# Designing a minibinder for immunity protein 21

The target is immunity protein 21 of a polymorphic toxin system from Actinomycetes.

Target sequence: MNSSPWITSLGGPLILIPESACEHWIGAPRDWPEDEGDYGRACAVDGFIGLIDVGPARALVLGDDPAPTTFHPERNLLIRAIAIEADTDLDALLDRVLPTIDWDEQLTWDIPGPIMLFDSVYSYTQVIEEGEERVRIELAAGHHTVQAGYIQIPDEAWLILVQFTGPEPA

Starting binder: MVTDEEIEEALEEIRENPEKYSPRELRFMIKALDVLRYINSSAKTFLFMEIYEKYFERIKEILK

The two are predicted to dock like this:
């Protein structure tokens, strides 16, 4: 499977912010309580996905479970592995589950260009200067449908999948 | 390896004393403990176990 490196969080939500707006993301600044500011806004998202304002753009918060996450560019799919069995063939699994998945949550996201995925606790300056884990995701600019669904297969996998579809035709 | 007994003791503390913890702490702890239960109910080996062990260490700190 050709996917990005898996990234993790310290226990809070991962966030996807358009690269053009990332400079506005302060995360959890060291000088005040962790539950305030930008990180606090990300932590307040309830559900698998949610949008929050970041500068001139909207960011997508992956709000529910603390899970290692990768992006599959050929599928335009985020794969969040709450649990995954060590020998799982993930492409084969996705081919089995994607045709019939129930998408529990859906939203529309106006994506202005490339997106950065990282742990919302960090400021963007920390991510770049201190080498925190990040993934750069290239999606075409425009209005995307974003769907989140949940799959739990005993002894094999517990996944949250986030599918990007679009952009919408003009 | 986090044991079933450790998981159930943490869940019991949360169930008996939910007011001691913030909603964010409860959400984190319950979800991480549910994942650990899922993993422990299986005879299979799962990826990323070091991350869930690290989350359990954080849960123990919250419950102190």
């Amino acid at each position: 499977m050709n996917s990005s490196p898996w990234i993790t969080s310290l226990g809070g939500p991962l966030i996807l912010i358009p690269e053009s707006a990332c400079e506005h993301w302060i995360g959890a600044p060291r000088d005040w309580p962790e539950d305030e500011g930008d990180y606090g806004r990300a932590c307040a998202v309830d559900g698998f996905i949610g949008l929050i304002d970041v500068g001139p753009a909207r960011a997508l918060v992956l709000g529910d479970d603390p899970a290692p996450t990768t992006f599959h560019p050929e599928r335009n799919l985020l794969i969040r592995a709450i649990a995954i069995e060590a020998d799982t063939d993930l492409d084969a699994l996705l081919d089995r589950v994607l045709p019939t998945i129930d998408w529990d949550e859906q939203l529309t996201w106006d994506i202005p260009g490339p997106i950065m995925l990282f742990d919302s606790v960090y400021s963007y300056t920390q991510v770049i200067e201190e080498g925190e884990e990040r993934v750069r995701i290239e999606l075409a600019a425009g209005h995307h449908t974003v769907q989140a669904g949940y799959i739990q297969i005993p002894d094999e996998a517990w996944l949250i999948l986030v599918q990007f579809t679009g952009p919408e035709p003009a | 390896m986090v044991t079933d007994e450790e998981i159930e003791e943490a869940l019991e503390e949360i169930r008996e004393n939910p007011e001691k913890y913030s909603p964010r702490e409860l959400r984190f702890m319950i979800k991480a403990l549910d994942v650990l239960r899922y993993i422990n109910s299986s005879a299979k080996t799962f990826l990323f176990m070091e991350i869930y062990e690290k989350y359990f260490e954080r849960i123990k700190e919250i419950l102190k």

All structures and binding effects described here are computed predictions, and experiments might show something different.

## 1. What does Y52→P do in the binder's third helix?

This mutation is predicted to impair binding severely relative to the starting design, which remains the reference, the best design so far. Binder Y52 hydrogen-bonds to the backbone of target A81 and I82. Proline instead rests against target G11 and P66, and the binder shifts position. The likely costs are the missing hydroxyl and proline's tendency to disrupt a helix.

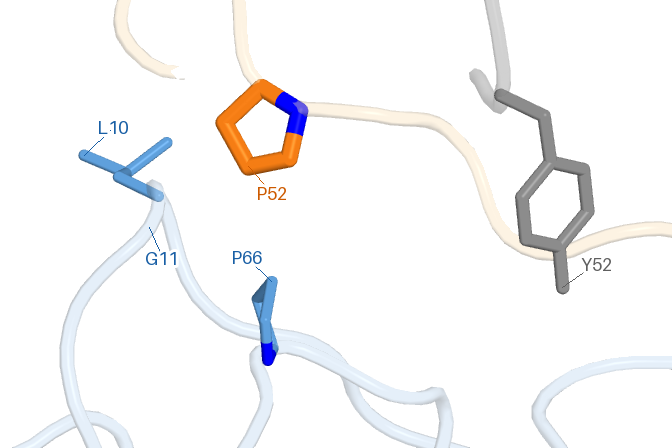
Y52→P near target L10, G11 and P66, with the old binder overlaid on the new pose, the old side chain gray, the new one orange and target residues blue. The close-ups each come from a single predicted structure, whose polar contacts are dashed; only those that persist from model to model count as bonds in the text.

## 2. How does K44→Y fare in the binder's loop?

It is predicted to impair binding, so K44 stays. Both side chains lie against target E85 and D155, but tyrosine lacks the positive charge that probably suits these acidic neighbours. Nearby, binder S42 also loses its packing against target D155.

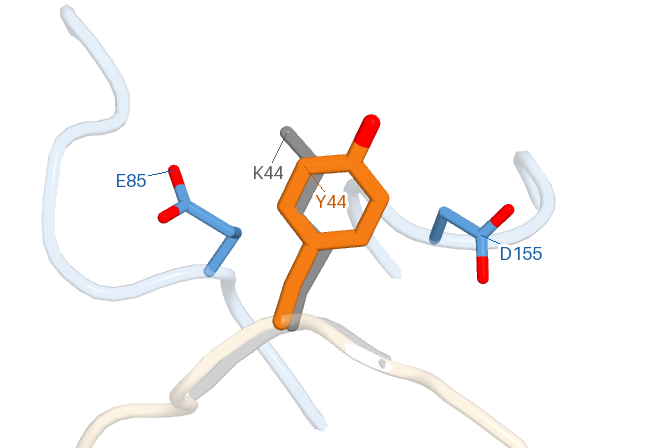
K44→Y beside target E85 and D155.

## 3. What follows from R24→H in the second helix?

The mutation is predicted to improve binding, and this design becomes the reference. Histidine keeps arginine's hydrogen bond to target Y39 and its contact with target C43, but no longer packs against Y39. A compact side chain may be easier to accommodate here, although the contacts alone do not explain the gain.

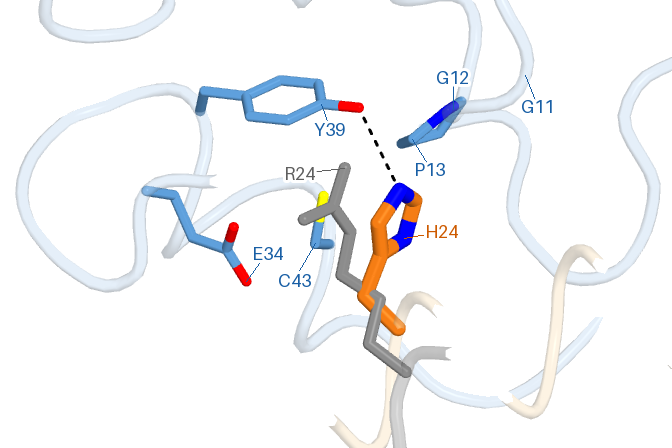
R24→H with target G12, Y39 and C43.

## 4. What happens when H24→E, V35→I and L47→V are combined?

Together they are predicted to impair binding greatly, and none is kept. Binder E24 still touches target C43 but loses the hydrogen bond to target Y39. In the second helix, I35 retains valine's contacts with target I82 and W158, while V47 in the loop retains leucine's with target I84 and A86. A negative charge near target E34 and E36 could be unfavorable, as could extra bulk at binder position 35, but this trial cannot separate the effects.

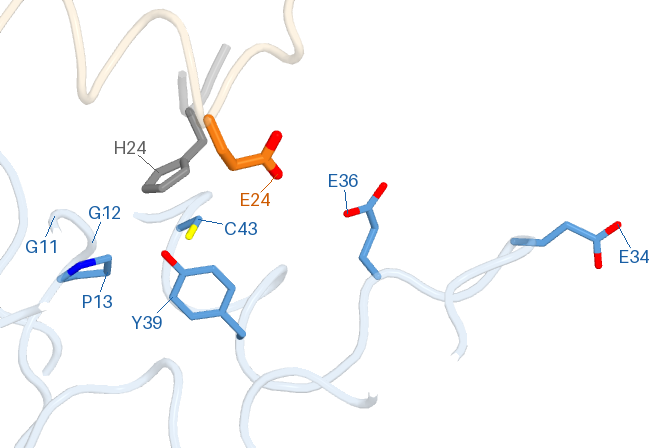
H24→E among target E34, E36, Y39 and C43.

## 5. How does the binder respond to H24→Y with S42→T?

The pair is predicted to impair binding, leaving the reference unchanged. Binder Y24 keeps contact with target C43 but trades the hydrogen bond to target Y39 for bonds to the backbone of target G11 and G12. In the loop, T42 loses serine's hydrogen bond to target D155 and only grazes that residue. The new bonds apparently do not offset the losses, though either mutation could be responsible.

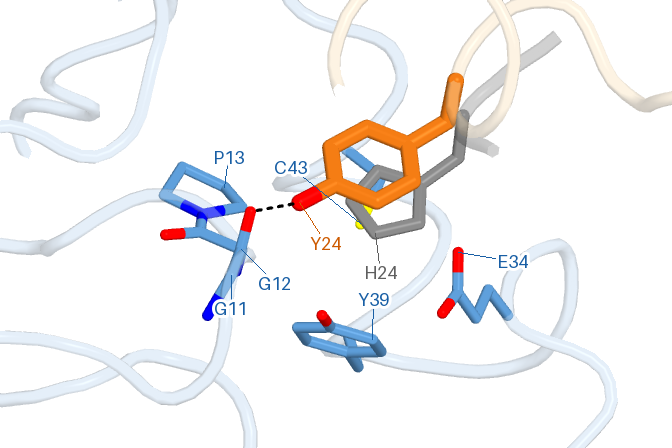
H24→Y near target G11, G12, P13, Y39 and C43.

## 6. What is the effect of R27→K with V35→S?

These second-helix mutations are predicted to impair binding sharply and are discarded. In the reference, binder R27 hydrogen-bonds to the backbone of target C43 and V45, and V35 sits against target I82 and W158. The mutant cannot be placed reliably on the target, so its contacts are unknown. Lysine may be unable to reproduce the bonds of arginine's broad guanidinium group, and polar serine may suit the hydrophobic patch poorly.

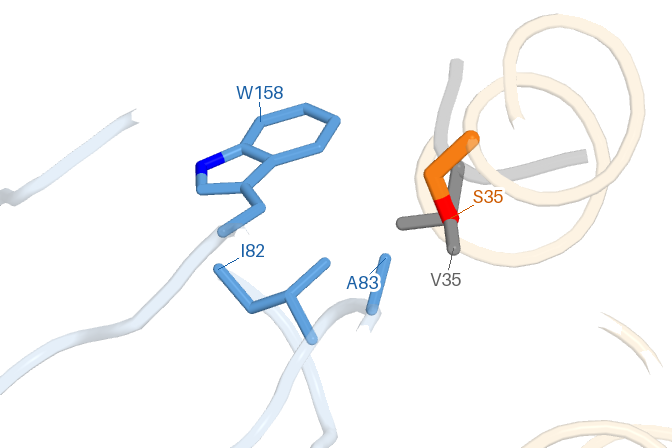
V35→S with target I82, A83 and W158.

## 7. Where do K31→N, V35→A and M49→Y lead?

The combination is predicted to improve binding, and all three enter the reference. In the second helix, N31 replaces lysine's salt bridge to target D64 with hydrogen bonds to that residue's side chain and backbone. A35 draws back from target I82 and W158, while binder Y52 gains packing against I82 and binder D34 against W158. Position 49, in the third helix, makes no lasting target contact with either side chain. The new bonds and the room left by alanine may let the helices settle better, but no single mutation can be credited.

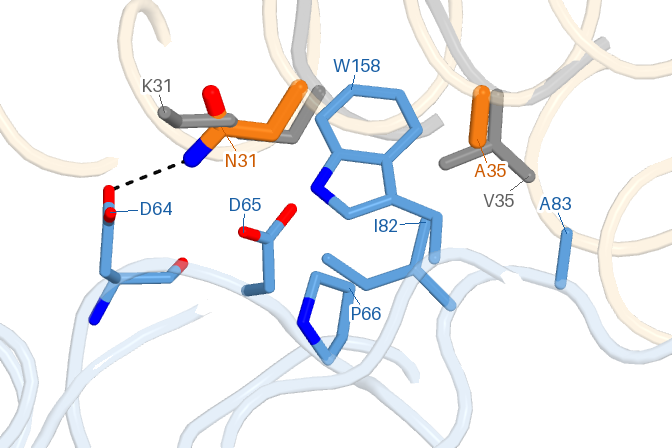
K31→N and V35→A alongside target D64, D65, I82 and W158.

## 8. What does H24→F change?

A large loss follows: the mutation is predicted to impair binding, and H24 stays. Phenylalanine keeps histidine's contact with target C43 and adds one with target G12. Further along the helix, however, binder R27 and N31 lose their hydrogen bonds to the backbone of target C43 and D64, respectively. The larger, nonpolar ring may nudge these neighbours out of alignment.

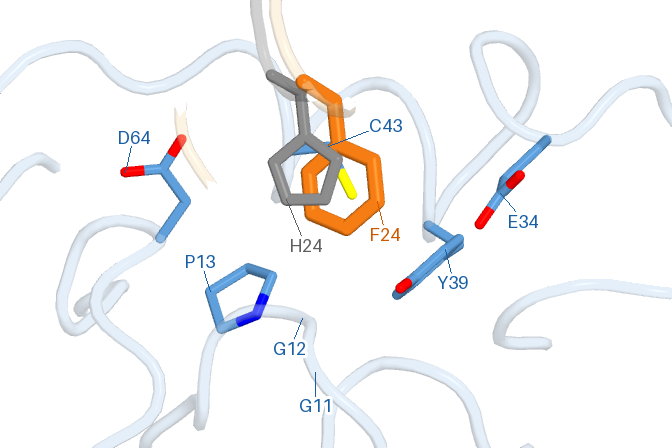
H24→F near target G12, Y39, C43 and D64.

## 9. How do the aromatic swaps F48→W and Y52→H compare with the reference?

They are predicted to impair binding strongly, so both are dropped. In the binder's loop, W48 meets the same target residues as phenylalanine: W6, P68, A81 and I84. H52 loses tyrosine's hydrogen bond to the backbone of target I82 and scarcely reaches that residue. As in trial 1, tyrosine's length and hydroxyl seem important, although tryptophan's bulk may also contribute.

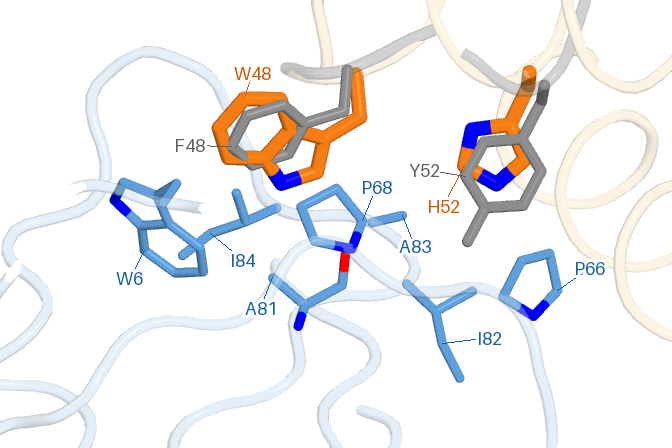
F48→W and Y52→H with target W6, P68, A81, I82 and I84.

## 10. What does L47→V do on its own?

Predicted binding is essentially unchanged, and the reference keeps L47. Both residues touch target I84 and A86 and form a main-chain hydrogen bond with I84, which needs no particular side chain. This tolerance suggests that the loss in trial 4 came mainly from the other mutations.

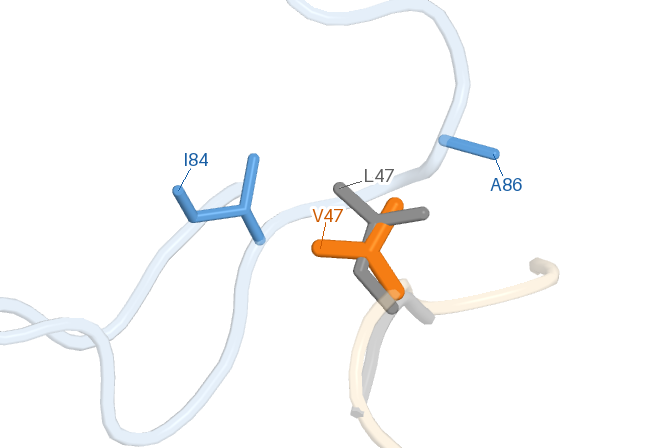
L47→V beside target I84 and A86.

## 11. What comes of adding charges with L47→E and Y55→R?

This pair is predicted to improve binding and is carried forward. Binder E47 preserves the main-chain bond to target I84 and the contacts with I84 and A86. In the third helix, R55 gives up tyrosine's packing against target G11 and P66, but keeps the hydrogen bonds to the backbone of target S9 and P66 and adds a salt bridge to target D65. Binder Y52 also gains a hydrogen bond to D65. This polar network plausibly explains the gain, though a contribution from E47 cannot be excluded.

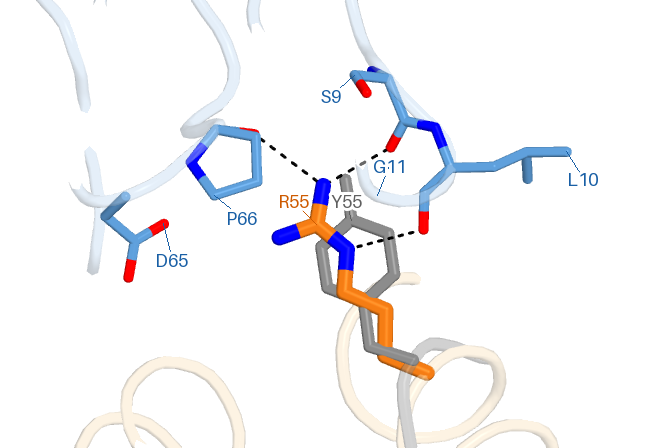
Y55→R with target S9, G11, D65 and P66.

## 12. How does N31→K fare alongside F46→Y?

The pair is predicted to leave binding about the same, and the reference stands. Binder K31 recovers its salt bridge with target D64 at the expense of asparagine's bond to that residue's backbone. In the loop, Y46 covers target A83, I84, E85 and D155, just as phenylalanine does. Both mutations may be tolerated, or their effects may cancel.

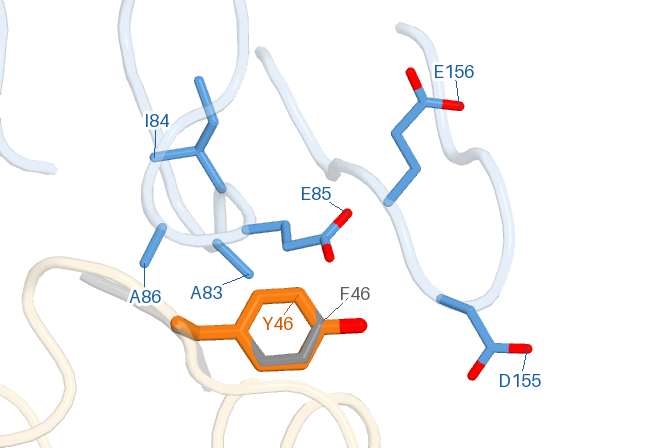
F46→Y against target A83, I84, E85 and D155.

## 13. What results from D34→E with R58→M?

Little change in binding is predicted, and neither is adopted. Binder E34 only brushes target W158, where aspartate makes firmer contact. In the third helix, M58 exchanges arginine's packing against target W32 for glancing contact with target L10 and W32. The weakened contacts therefore seem to contribute little.

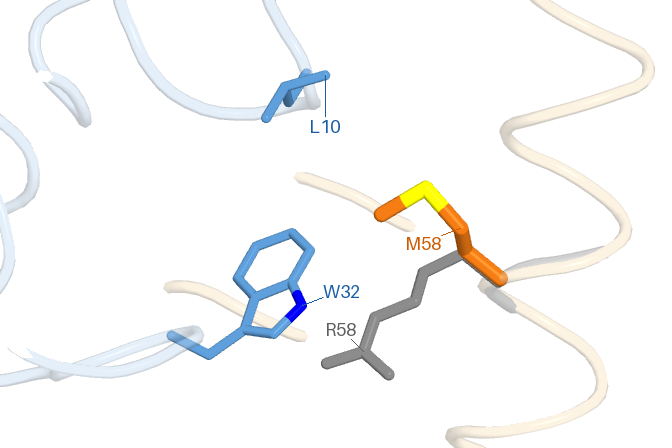
R58→M near target L10 and W32.

## 14. How do I39→H and R55→F affect the design?

They are predicted to impair binding and are not retained. In the second helix, binder I39 hardly meets target A83, whereas histidine rests against it and hydrogen-bonds to the backbone of target I82. F55 lies against target L10, G11 and P66 but cannot form arginine's hydrogen bonds or its salt bridge to target D65. Those polar losses may outweigh the added contacts, although H39 could carry its own cost.

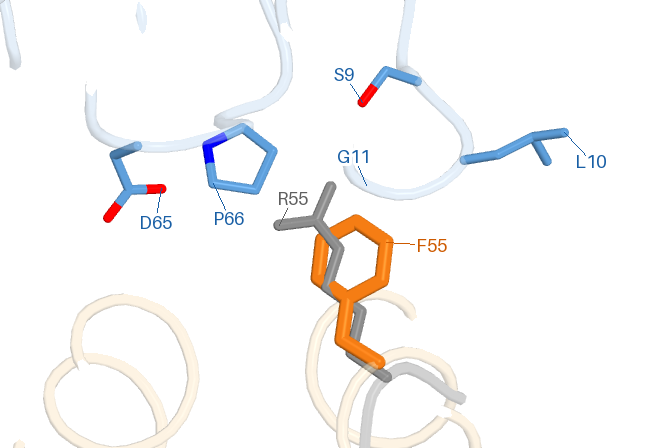
R55→F among target S9, L10, G11, D65 and P66.

## 15. What about F46→Y with R55→M?

The two are predicted to impair binding, so the reference holds. Binder Y46 again preserves phenylalanine's contacts. M55 touches target P66 but loses the bonds to the target backbone and the salt bridge to target D65, and binder Y52 also loses its bond to D65. Together with trials 12 and 14, this points to the removal of arginine as the likelier cause.

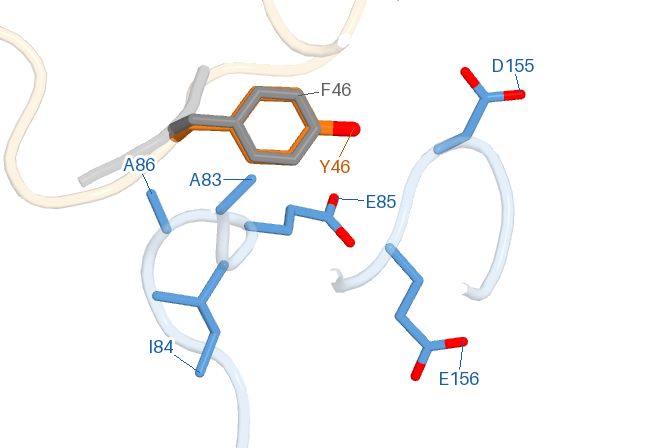
F46→Y with target A83, I84, E85 and D155.

## 16. What do the neighbouring mutations R27→I and F28→G do?

They are predicted to impair binding severely and are set aside. Binder R27 hydrogen-bonds to the backbone of target C43 and V45, forms a salt bridge with target D46 and lies against target D64. Isoleucine keeps only a faint contact with D64. Glycine removes the ring that rests on target G11 and W32, and may also loosen the second helix. Either loss could be costly.

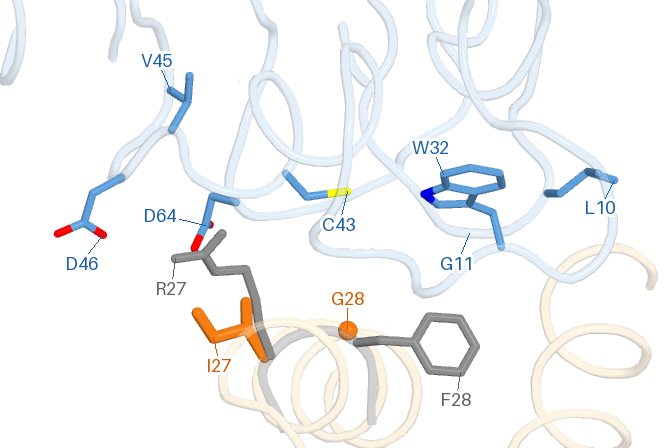
R27→I and F28→G near target G11, W32, C43, V45, D46 and D64.

## 17. How does R27→H perform with F46→V?

This combination is predicted to impair binding greatly, and the reference is kept. Binder H27 still touches target D64 but lacks arginine's hydrogen bonds and salt bridge. V46 reaches only target I84, leaving A83, E85 and D155, and binder S42 loses its hold on target D155. Both replacements seem too short for their sites, though their shares of the loss are unknown.

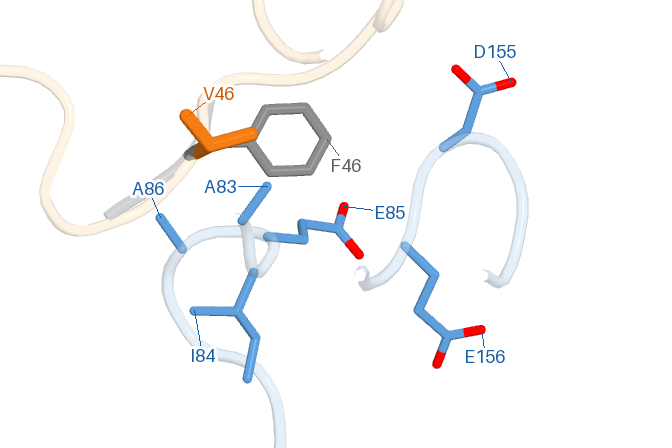
F46→V beside target A83, I84, E85 and D155.

## 18. What happens with F28→K, K44→R and K54→R?

The set is predicted to impair binding sharply, so none is carried forward. Binder K28 keeps contact with target G11 but loses target W32. R44 stays against target E85 and D155 and adds a salt bridge to E85, while position 54 in the third helix has no persistent target contact before or after. Loss of the aromatic ring at position 28 is the most plausible cause, consistent with trial 16, though neither trial isolates it.

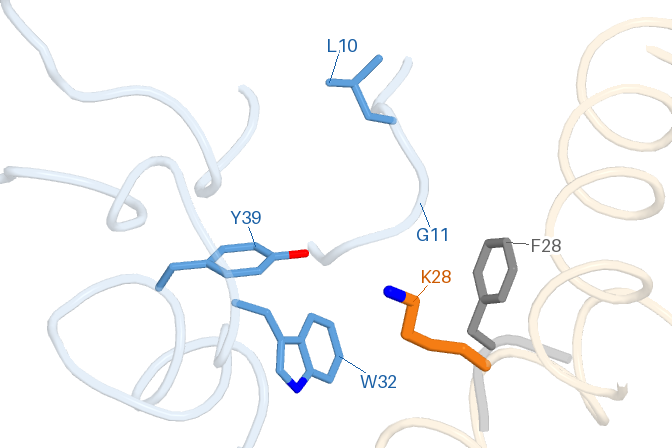
F28→K with target L10, G11, W32 and Y39.

## The final design and what this target wants

The best design is the one from trial 11, which carries R24→H, K31→N, V35→A, L47→E, M49→Y and Y55→R. Together these are predicted to improve binding greatly over the start, and the interface is modelled with confidence.

Final binder: MVTDEEIEEALEEIRENPEKYSPHELRFMINALDALRYINSSAKTFEFYEIYEKRFERIKEILK

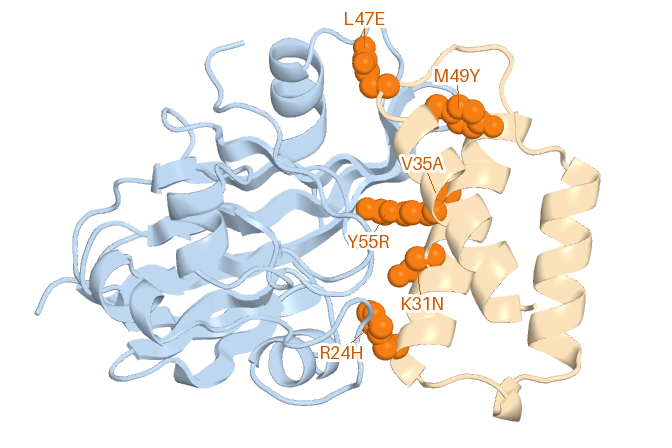
The final complex, with the target pale blue, the binder pale orange and side chains that differ from the start as orange spheres.

The predictions favor long, positive side chains that can reach both the target's backbone and its acidic residues. Binder R27 does this at target C43, V45 and D46, and binder R55 at target S9, P66 and D65. Every design that replaces either arginine has weaker predicted binding, although each also carries another mutation. A positive residue is also favored at binder position 44, beside target E85 and D155.

Aromatic residues supply much of the remaining modelled interface. The predictions favor binder F28 against target G11 and W32, phenylalanine or tyrosine at position 46 over target A83 to E85, and Y52 bonding to target D65 and the backbone of I82. Binder F48 meets target W6, P68 and I84. Binder Y38, never varied, lies against target W158 and bonds to the backbone of target I153 and A157.

Binder positions 45 and 47 bond through their main chain to target A86 and I84, and position 47 appears to accept quite different side chains. Histidine is the most favored residue tried at position 24. N31 and a small A35 are favored as part of a combination, with their separate contributions unresolved.

The predictions argue against proline at binder position 52, phenylalanine at 24 and tyrosine at 44. With less certainty, they also argue against losing arginine at 27 or 55, or the rings at 28 or 46.